# A Seminar Walk Through One Antibody and Its Target

The target is ribosomal-protein-alanine N-acetyltransferase from Pseudovibrio sp. Tun.PSC04-5.I4.

Target sequence: MATIPIPQTVHIHELAESDAIDLLKFERANKSFFEKWVPARTEDYFELESLKEIIRELVMDEDHFFLVRNEEYQLIGRINLRAAGASTDGGAELGYRIGEAFGGKGFAKASTLALIQHLKAEGGPSSLIAFAAVNNPASSSVLKACGFQQDATGTKSVQLNDQTLTLHKYTRLLEA

Starting antibody, numbered straight along each chain: VH: EVQLLESGGDLIQPGGSLRLSCAASGVTSSILQTSWVRQAPGKGLEWVSIIRPNGKIYYADSVKGRFTISRDNSKNTLYLQMHSLRAEDTAVYYCARYLYSRYKFVWGKGTTVTVSS VL: DIVMTQSPSFLSASVGDRVTITCRASQGIKNQLAWYQQKPGKAPKLLIQAAAILESGVPSRFSGSGSGTEFTLTISSLQPEDFATYYCQQYYSSPSTFGQGTKVEIK

Backbone model:
Amino acid sequence: MATIPIPQTVHIHELAESDAIDLLKFERANKSFFEKWVPARTEDYFELESLKEIIRELVMDEDHFFLVRNEEYQLIGRINLRAAGASTDGGAELGYRIGEAFGGKGFAKASTLALIQHLKAEGGPSSLIAFAAVNNPASSSVLKACGFQQDATGTKSVQLNDQTLTLHKYTRLLEA
Amino acid sequence: EVQLLESGGDLIQPGGSLRLSCAASGVTSSILQTSWVRQAPGKGLEWVSIIRPNGKIYYADSVKGRFTISRDNSKNTLYLQMHSLRAEDTAVYYCARYLYSRYKFVWGKGTTVTVSS
Amino acid sequence: DIVMTQSPSFLSASVGDRVTITCRASQGIKNQLAWYQQKPGKAPKLLIQAAAILESGVPSRFSGSGSGTEFTLTISSLQPEDFATYYCQQYYSSPSTFGQGTKVEIK
Repeated sequence: MATIPIPQTVHIHELAESDAIDLLKFERANKSFFEKWVPARTEDYFELESLKEIIRELVMDEDHFFLVRNEEYQLIGRINLRAAGASTDGGAELGYRIGEAFGGKGFAKASTLALIQHLKAEGGPSSLIAFAAVNNPASSSVLKACGFQQDATGTKSVQLNDQTLTLHKYTRLLEA
Repeated sequence: EVQLLESGGDLIQPGGSLRLSCAASGVTSSILQTSWVRQAPGKGLEWVSIIRPNGKIYYADSVKGRFTISRDNSKNTLYLQMHSLRAEDTAVYYCARYLYSRYKFVWGKGTTVTVSS
Repeated sequence: DIVMTQSPSFLSASVGDRVTITCRASQGIKNQLAWYQQKPGKAPKLLIQAAAILESGVPSRFSGSGSGTEFTLTISSLQPEDFATYYCQQYYSSPSTFGQGTKVEIK
């Protein structure tokens, strides 16, 4: 049945040093794809022994770094949660990246919902924020489908690869 | 937050030796990618030595064979052992650490080395 | 080593002027370039990372652009407190290297 939606089940867990080999493979496979949207990583990120040490730094950070896996337990994405501070207006900033082979299949929505459920269960921050580019309606659609609302007070511009991107801020309250 | 504090700068005669220290604080217990950068009076910034997360070490040609970078993870401290000091080694020495979670370098306040007879 | 070349080495401008400093890498560094401001007797202060990402607390008159081998720092309306020396730094490949600096003087 070519038109039947495939339910998206994902597993989300915090990054650990034991993920280094999977993470290295994932980052190498998606390097060029991710560099279109985010700043390039340094060369150390793509060398196994360096990446293990980098993961040790990330695990000790106040920010939270999550991995997303599919039902076959393949690594399909990452979610980062920047700890709340004055610049985030008290909300934790969410960012995600889904591997190119897994794009357009509902994984971004499933991953974001899984993170929200995890945070509610673990007593996470009181709110989340995220940014979506105005010219990328798929990104804002994912956020809206996950219960985010556009925050009219938060628009920013960033330069990426000789383009100026206008970003809209989105927020979601988690149960207080 | 990560903070870096250099120490060990001094006035020393040519041919002398000094050991600089860079203590890191602010919850991080390991020294991943940390480097020594120096600035001679009235001059620009010059990298001196770097240690990568995997332990690979690089030196500027001007200091090879005379300077040794090392680290002690139990003390969260980076060292620069300097031998055969020359007048041209006179500089403020900074340590700088790349934070992978923040995609940026954090700098110490510097320590001054003066090599003069 | 990747050689970083800044131009100009010196620049004199009036308050309110638009100032442009360029930085050229001897080989491609993608967007792994930082801009620093340094005032006499102080450690370098990070202005921009990843070629274009403005650091928190840095005035919006500062901006960066470029990728690959050509990069630009722009100050849209020069202020008296912008008198300083500016450095670019690549951190794409070890060793991380710096441009020679651009000293900006206010007329």

Every structure and every outcome here was computed by a model, and nobody has yet checked any of them at the bench.

## 1. Heavy V27K/R97M/Y100R with light A50L

After heavy V27K/R97M/Y100R and light A50L, the binder was predicted to show a large loss in affinity relative to the parent sequence, which stayed as it was. In the parent, heavy Tyr100, in CDR-H3, hydrogen-bonded to target Asp44, packed against Ile54 and Glu57, and made a backbone hydrogen bond to Glu57. Light Ala50, in CDR-L2, rested on Pro39. Heavy Arg97 only grazed Glu57, and heavy Val27 had no steady contact. The model could not place this candidate reliably on the target, so there were no new contacts to read. Losing the aromatic ring at 100 may have hurt, but four edits arrived together and the blame can't be divided.

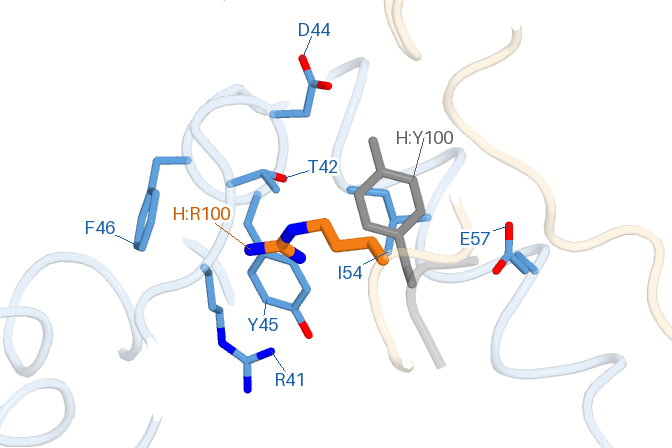
Close-up of heavy Y100R laid onto the earlier design's pose, with the old side chain in gray, the new one in orange, and target Arg41, Thr42, Asp44, Tyr45, Phe46, Ile54 and Glu57 in blue. Dashes in these pictures mark polar contacts in a single prediction; some don't hold up in repeat predictions, and the text doesn't count them.

## 2. Light Q32L

Were the binder to take on light Q32L, the predicted result would be a plain improvement in binding. This edit was carried forward. Position 32 sits in CDR-L1. Gln32 had used its side chain to hydrogen-bond to the backbone of target Ala40, and it packed there too. Leu32 gave up that bond and spread over Ala40, Arg41 and Thr42. Elsewhere, light Gly66 gained a backbone hydrogen bond to Asp162, and light Tyr92 gained packing and a backbone-to-backbone hydrogen bond at Glu43, while heavy Arg52 lost its salt bridge with Glu43. The likely reason is that a greasy side chain suited this spot better than a polar one.

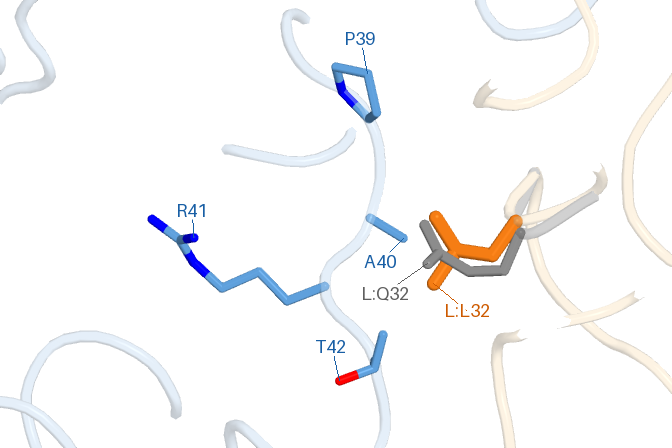
Close-up of light Q32L with target Pro39, Ala40, Arg41 and Thr42.

## 3. Heavy S30I with light N31I/A50L/S93H

Predicted affinity following heavy S30I and light N31I/A50L/S93H turned out about unchanged, so none of the four was kept. Heavy Ile30, in CDR-H1, found packing on target Arg56 where Ser30 had touched nothing steadily. Light Ile31 lost Asn31's hydrogen bond to the backbone of Ala40 but packed on Pro39 and Asn161. Light Leu50 stayed on Pro39, as Ala50 had. Light His93, in CDR-L3, kept the hydrogen bond to Glu43 and added packing. Heavy Tyr103 gained a hydrogen bond to Arg41, while light Leu32 lost its packing there. The gains and losses may simply have cancelled.

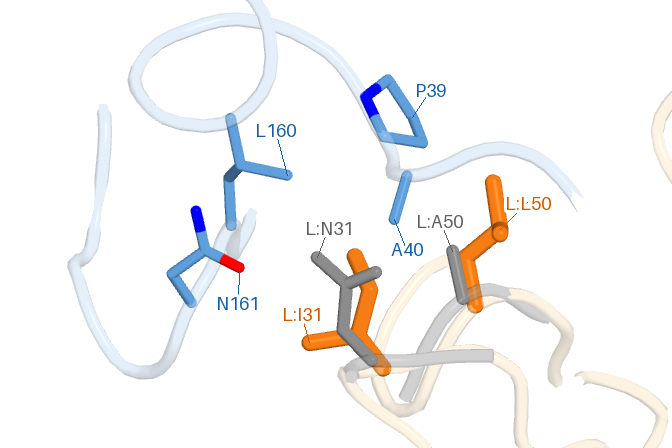
Close-up of light N31I and A50L with target Pro39, Ala40, Leu160 and Asn161.

## 4. Heavy I31H

We looked at heavy I31H next. Predicted call: it did next to nothing to binding, and the parent sequence stood. Ile31, in CDR-H1, had made no steady contact with the target. His31 reached Glu53, hydrogen-bonding to it and packing against it. That looks like a gain on paper, yet the prediction hardly moved. Perhaps the new bond only repaid the cost of pulling two polar groups away from water.

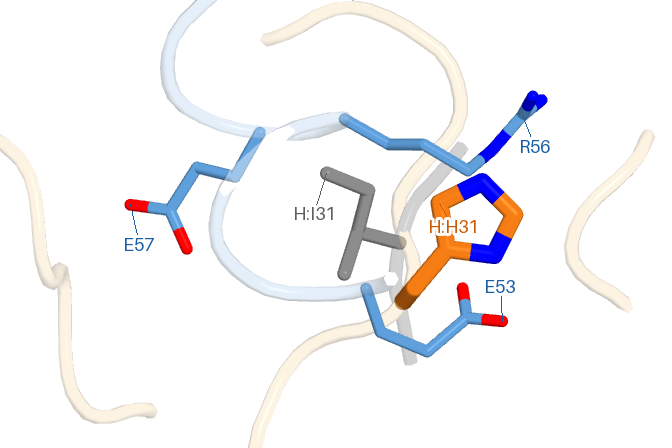
Close-up of heavy I31H with target Glu53, Arg56 and Glu57.

## 5. Light Y92R

Carrying light Y92R, the binder was expected to attach to the target with about equal firmness, so the edit was not adopted. Tyr92, in CDR-L3, had packed on target Glu43 and shared a backbone-to-backbone hydrogen bond with it. Arg92 kept the backbone bond but lost the packing, and its positive charge came near that of Lys31. Light Leu32 also let go of Thr42. The surviving backbone link may be why so large a change in side chain mattered so little.

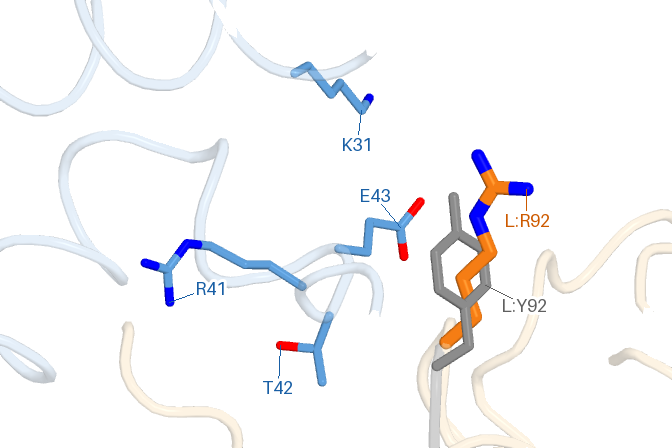
Close-up of light Y92R with target Lys31, Arg41, Thr42 and Glu43.

## 6. Light A52G

After light A52G, the binder was predicted to show a plain gain in affinity over the parent sequence. The edit joined light Q32L in the new parent. Ala52, in CDR-L2, had packed its small side chain on target Gln159. Gly52 has no side chain to pack, but it formed a backbone-to-backbone hydrogen bond with the same residue. Nearby, light Asn31 gained a hydrogen bond to Asn161. A plausible reading is that removing even a methyl group let the two backbones come together.

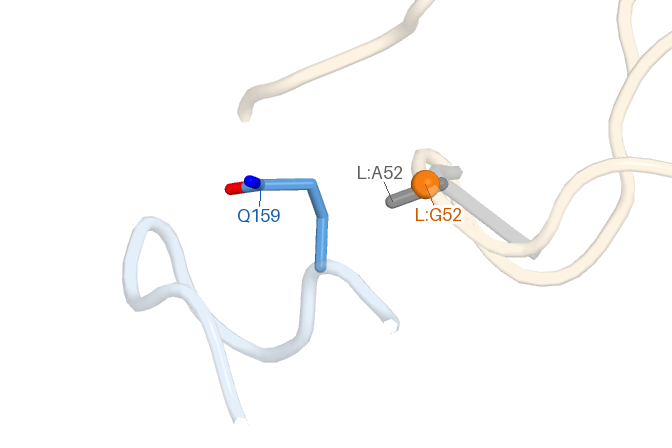
Close-up of light A52G with target Gln159.

## 7. Heavy T28H/R52K/P53S with light L32D

Were the binder to take on heavy T28H/R52K/P53S and light L32D, the predicted result would be a plain loss of binding. The parent sequence stayed. Heavy His28 kept Thr28's hydrogen bond to the backbone of target Met60 and added packing on Met60 and Asp61. The other three positions gave ground. Heavy Arg52, in CDR-H2, had a salt bridge with Asp44, which Lys52 only grazed. Heavy Pro53 had packed on Asp44, Ser50 and Ile54; Ser53 kept Ser50 alone. Light Asp32 held Ala40 but lost Arg41 and Thr42. Heavy Tyr103 did gain a hydrogen bond to Arg41. Smaller or more polar side chains probably covered the surface less well, though no single edit can be blamed.

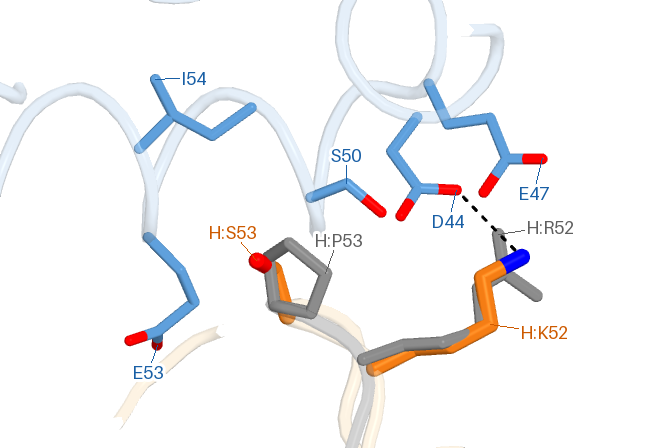
Close-up of heavy P53S and R52K with target Asp44, Glu47, Ser50, Glu53 and Ile54.

## 8. Heavy Y100K

Predicted affinity following heavy Y100K turned out far lower, and the parent sequence was retained. This candidate changed one residue only, so the effect belongs to position 100. Tyr100 had packed on target Ile54 and Glu57. Lys100 still packed on Ile54, and it even gained a salt bridge with Asp44 and a hydrogen bond to Thr42. It lost the packing on Glu57, and heavy Asn54 dropped its hydrogen bonds to Glu47 and Ser50. The inference is that a flexible charged chain could not replace a broad aromatic ring here, even beside acidic residues.

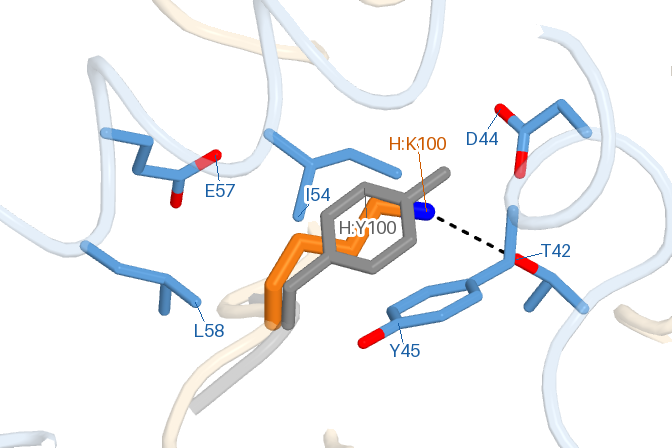
Close-up of heavy Y100K with target Thr42, Asp44, Tyr45, Ile54, Glu57 and Leu58.

## 9. Heavy Q33Y/N54V/L99S/Y103E

We looked at heavy Q33Y/N54V/L99S/Y103E together. Predicted call: a plain improvement in binding, and all four edits were carried forward. In CDR-H3, Glu103 formed a salt bridge with target Arg41, which Tyr103 had only brushed. In CDR-H2, Val54 lost Asn54's hydrogen bonds to Glu47 and Ser50, but stayed packed on Glu49 and made a backbone hydrogen bond to Glu53. Tyr33 merely grazed Asp44, and Ser99 grazed Glu57 much as Leu99 had. Around them, heavy Ser30 packed on Glu57, heavy Leu32 on Ile54, and heavy Tyr100 hydrogen-bonded to Asp44. Against that, heavy Pro53 lost Ile54, light Leu32 lost Arg41, and light Tyr92 lost its backbone bond to Glu43. Pairing opposite charges at 103 may have helped, but the credit stays shared.

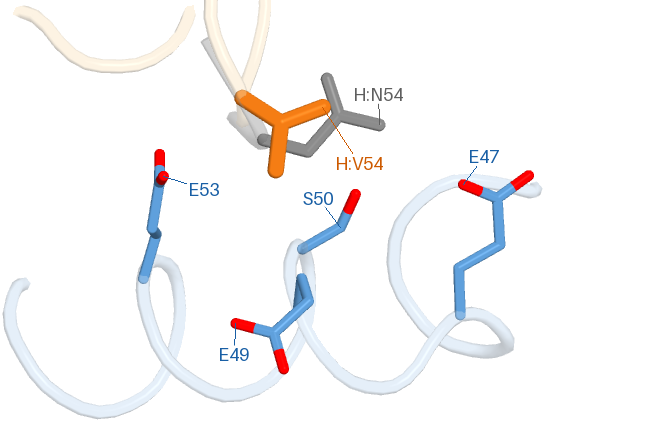
Close-up of heavy N54V with target Glu47, Glu49, Ser50 and Glu53.

## 10. Light K30N

Carrying light K30N, the binder was expected to hold the target about as firmly as before, so Lys30 stayed. This CDR-L1 lysine had a salt bridge with target Glu35, but it also sat near the like charge of Lys31. Asn30 replaced the salt bridge with a hydrogen bond to Glu35, kept the packing on Ala40, and removed the repulsion. Heavy Tyr100 gained packing on Asp44 while light Asn31 lost Pro39. Losing an attraction and a repulsion together may explain the even result.

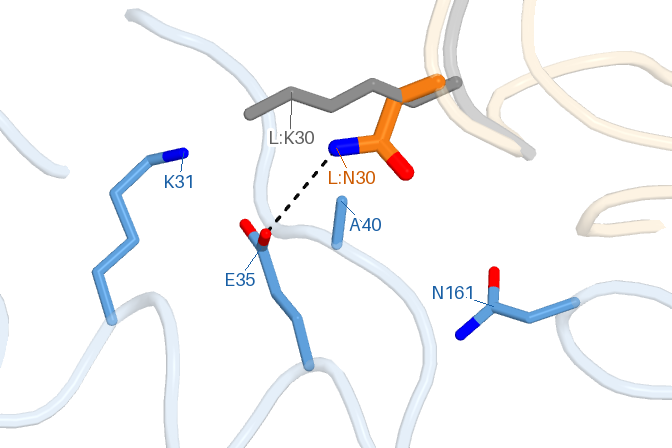
Close-up of light K30N with target Lys31, Glu35, Ala40 and Asn161.

## 11. Heavy P53D/Y100F/E103D with light G52S

After heavy P53D/Y100F/E103D and light G52S, the binder was predicted to show a large loss in affinity relative to the parent sequence, which was kept. Heavy Phe100 still packed on target Ile54 and Glu57 and kept its backbone hydrogen bond to Glu57, but without tyrosine's hydroxyl it lost the hydrogen bond to Asp44. Heavy Asp103, one carbon shorter than Glu103, had no steady contact, so the salt bridge with Arg41 was gone. Heavy Asp53 lost its packing on Asp44. Light Ser52 swapped the backbone pairing at Gln159 for a side-chain bond to that residue's backbone. Adding an acid at 53, near Asp44, may have been unfavorable, but the four effects can't be separated.

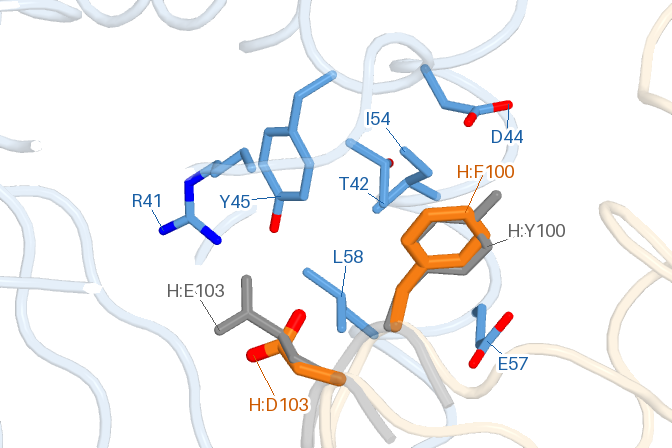
Close-up of heavy Y100F and E103D with target Arg41, Thr42, Asp44, Tyr45, Ile54, Glu57 and Leu58.

## 12. Heavy S30G/L32F/P53V/S101L

Were the binder to take on heavy S30G/L32F/P53V/S101L, the predicted result would be a large loss of binding. Nothing was carried forward. Ser30 had hydrogen-bonded to target Glu57 and packed on it; Gly30 did neither. Phe32 moved from Glu53 and Ile54 to Glu57. Val53 kept Ser50 and gained Glu53 but lost Asp44. In CDR-H3, Leu101 packed on Leu58, Asp61 and Phe65, yet gave up Ser101's hydrogen bond to Asp61. Heavy Arg102 also lost its salt bridge with Glu62, although heavy Arg52 gained one with Glu47. Trading polar serines for side chains that cannot hydrogen-bond probably suited this acidic surface poorly.

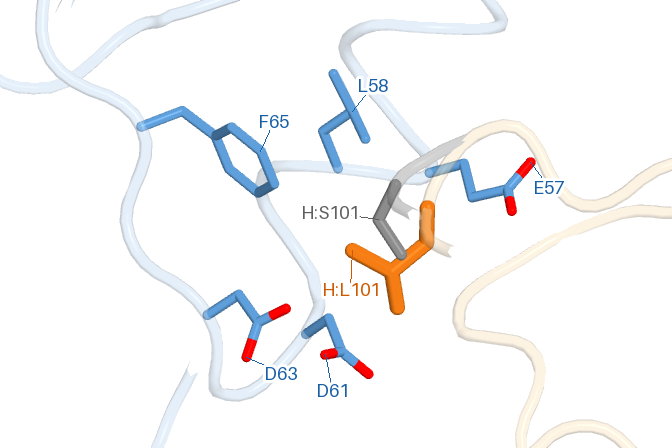
Close-up of heavy S101L with target Glu57, Leu58, Asp61, Asp63 and Phe65.

## 13. Heavy E103Q

Predicted affinity following heavy E103Q turned out about the same, so Glu103 stayed. Gln103 is almost the same size but carries no charge. The salt bridge with target Arg41 disappeared, leaving a light touch on Ala40 and Arg41. Heavy Tyr100 gained packing on Asp44, and light Asn31 lost it on Pro39. This single swap suggests that the salt bridge was worth little on its own.

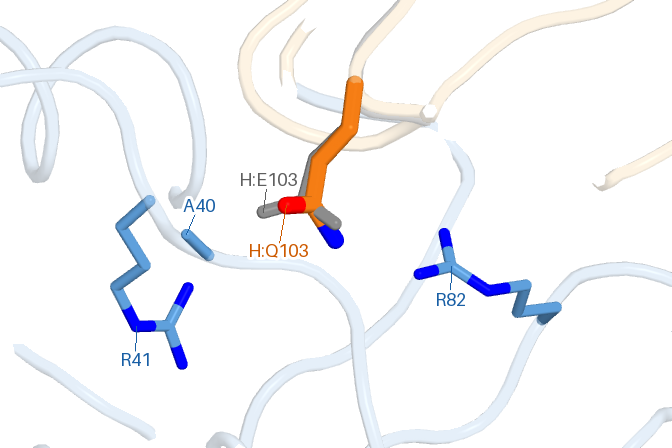
Close-up of heavy E103Q with target Ala40, Arg41 and Arg82.

## 14. Light Y92T

We looked at light Y92T. Predicted call: it did almost nothing to binding, and the parent sequence stood. By this stage Tyr92 only skimmed target Glu43, and the much smaller Thr92 did the same. Heavy Tyr100 gained packing on Asp44. With so little contact to lose, a small effect is unsurprising.

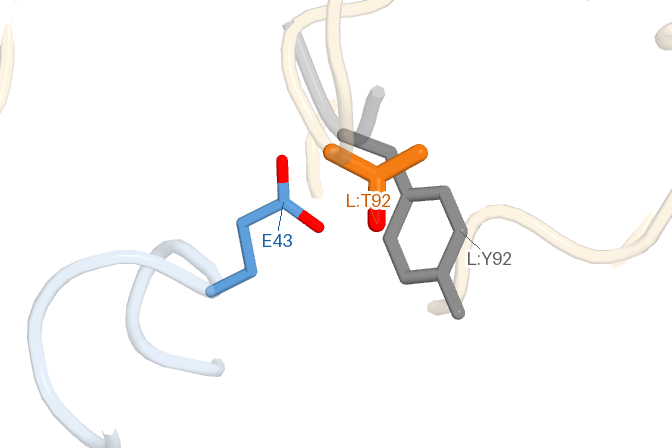
Close-up of light Y92T with target Glu43.

## 15. Light S96T

Carrying light S96T, the binder was expected to attach to the target with about equal firmness, and Ser96 was retained. This CDR-L3 position had no steady contact with the target before or after. One extra methyl group, away from the interface, gave the model little to respond to.

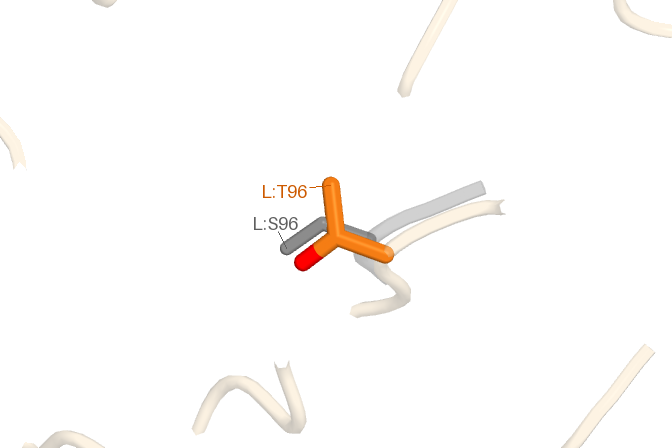
Close-up of light S96T, where no target residue is close enough to be drawn.

## 16. Heavy L32N/R97K/S101W with light G52Q

After heavy L32N/R97K/S101W and light G52Q, the binder was predicted to show a large loss in affinity, and the parent sequence stayed. Light Gln52 made more contacts than Gly52, packing on target Gln159, Asn161 and Asp162 and hydrogen-bonding to Asp162, but lost the backbone pairing with Gln159. Heavy Lys97 kept Arg97's salt bridge with Glu57. Heavy Asn32 hydrogen-bonded to Glu53 but no longer packed on Ile54. Heavy Trp101 packed on Phe65 and lost everything Ser101 had at Asp61. Heavy Arg102 lost its salt bridge with Glu62. The bulk of tryptophan may have disturbed this tight spot, though that edit was not tested alone.

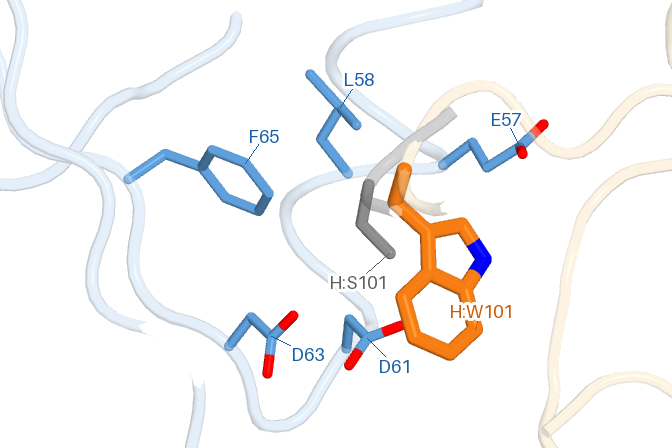
Close-up of heavy S101W with target Glu57, Leu58, Asp61, Asp63 and Phe65.

## 17. Heavy R52N/Y100I/R102A with light K30R

Were the binder to take on heavy R52N/Y100I/R102A and light K30R, the predicted result would be a plain loss of binding. The parent sequence was kept. Heavy Ala102 lost Arg102's salt bridges with target Glu62 and Asp63. Heavy Asn52 only grazed Asp44, where Arg52 had a salt bridge. Heavy Ile100 packed on Ile54, Glu57 and Leu58 but lost both of Tyr100's hydrogen bonds. Light Arg30 behaved much like Lys30. Heavy Tyr33 gained hydrogen bonds to Thr42 and Asp44. Removing two positive charges facing acidic residues probably contributed, but the shares are unknown.

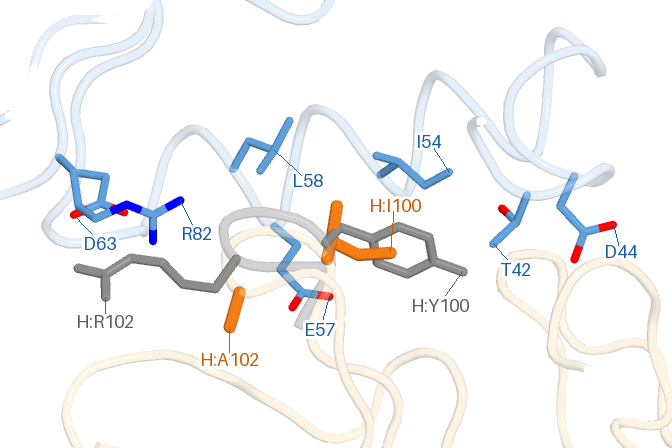
Close-up of heavy Y100I and R102A with target Thr42, Asp44, Ile54, Glu57, Leu58, Asp63 and Arg82.

## The best design

The overall best was the candidate from the ninth round, carrying light Q32L/A52G and heavy Q33Y/N54V/L99S/Y103E. It was predicted to bind far better than the starting antibody.

Final sequence: VH: EVQLLESGGDLIQPGGSLRLSCAASGVTSSILYTSWVRQAPGKGLEWVSIIRPVGKIYYADSVKGRFTISRDNSKNTLYLQMHSLRAEDTAVYYCARYSYSREKFVWGKGTTVTVSS VL: DIVMTQSPSFLSASVGDRVTITCRASQGIKNLLAWYQQKPGKAPKLLIQAAGILESGVPSRFSGSGSGTEFTLTISSLQPEDFATYYCQQYYSSPSTFGQGTKVEIK

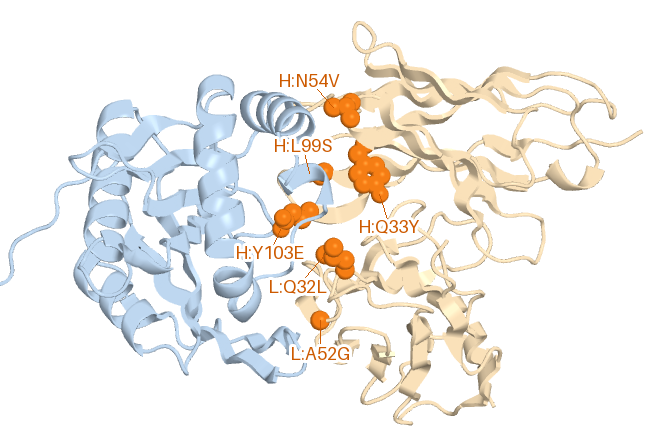
The whole final complex, with the target in pale blue, the binder in pale orange, and the side chains that differ from the start as orange spheres.

## What this target wants from a binder

The predictions favor a heavy chain that meets the target's acidic surface with a few well-placed side chains. Tyrosine at heavy 100 is the clearest case: lysine alone cost a great deal, and arginine, phenylalanine and isoleucine all appeared in losing combinations. Arginines at heavy 52 and 102 face Asp44, Glu62 and Asp63, and are best kept. Serine at 101, proline at 53 and leucine at 32 also look worth keeping, with less certainty, because their replacements were only tried in groups.

On the light chain, the predictions favor leucine at 32, over Ala40 and Thr42, and glycine at 52, beside Gln159. Each helped when changed alone. Aspartate at 32, and serine or glutamine at 52, appeared only in losing groups.

Heavy 31 and 103 and light 30, 92 and 96 tolerated the single edits tried, so they offer freedom more than gain. What to avoid is a positive charge at heavy 100, bulk at heavy 101, and the habit of counting contacts: several candidates gained hydrogen bonds or salt bridges and were still predicted to bind no better, or worse.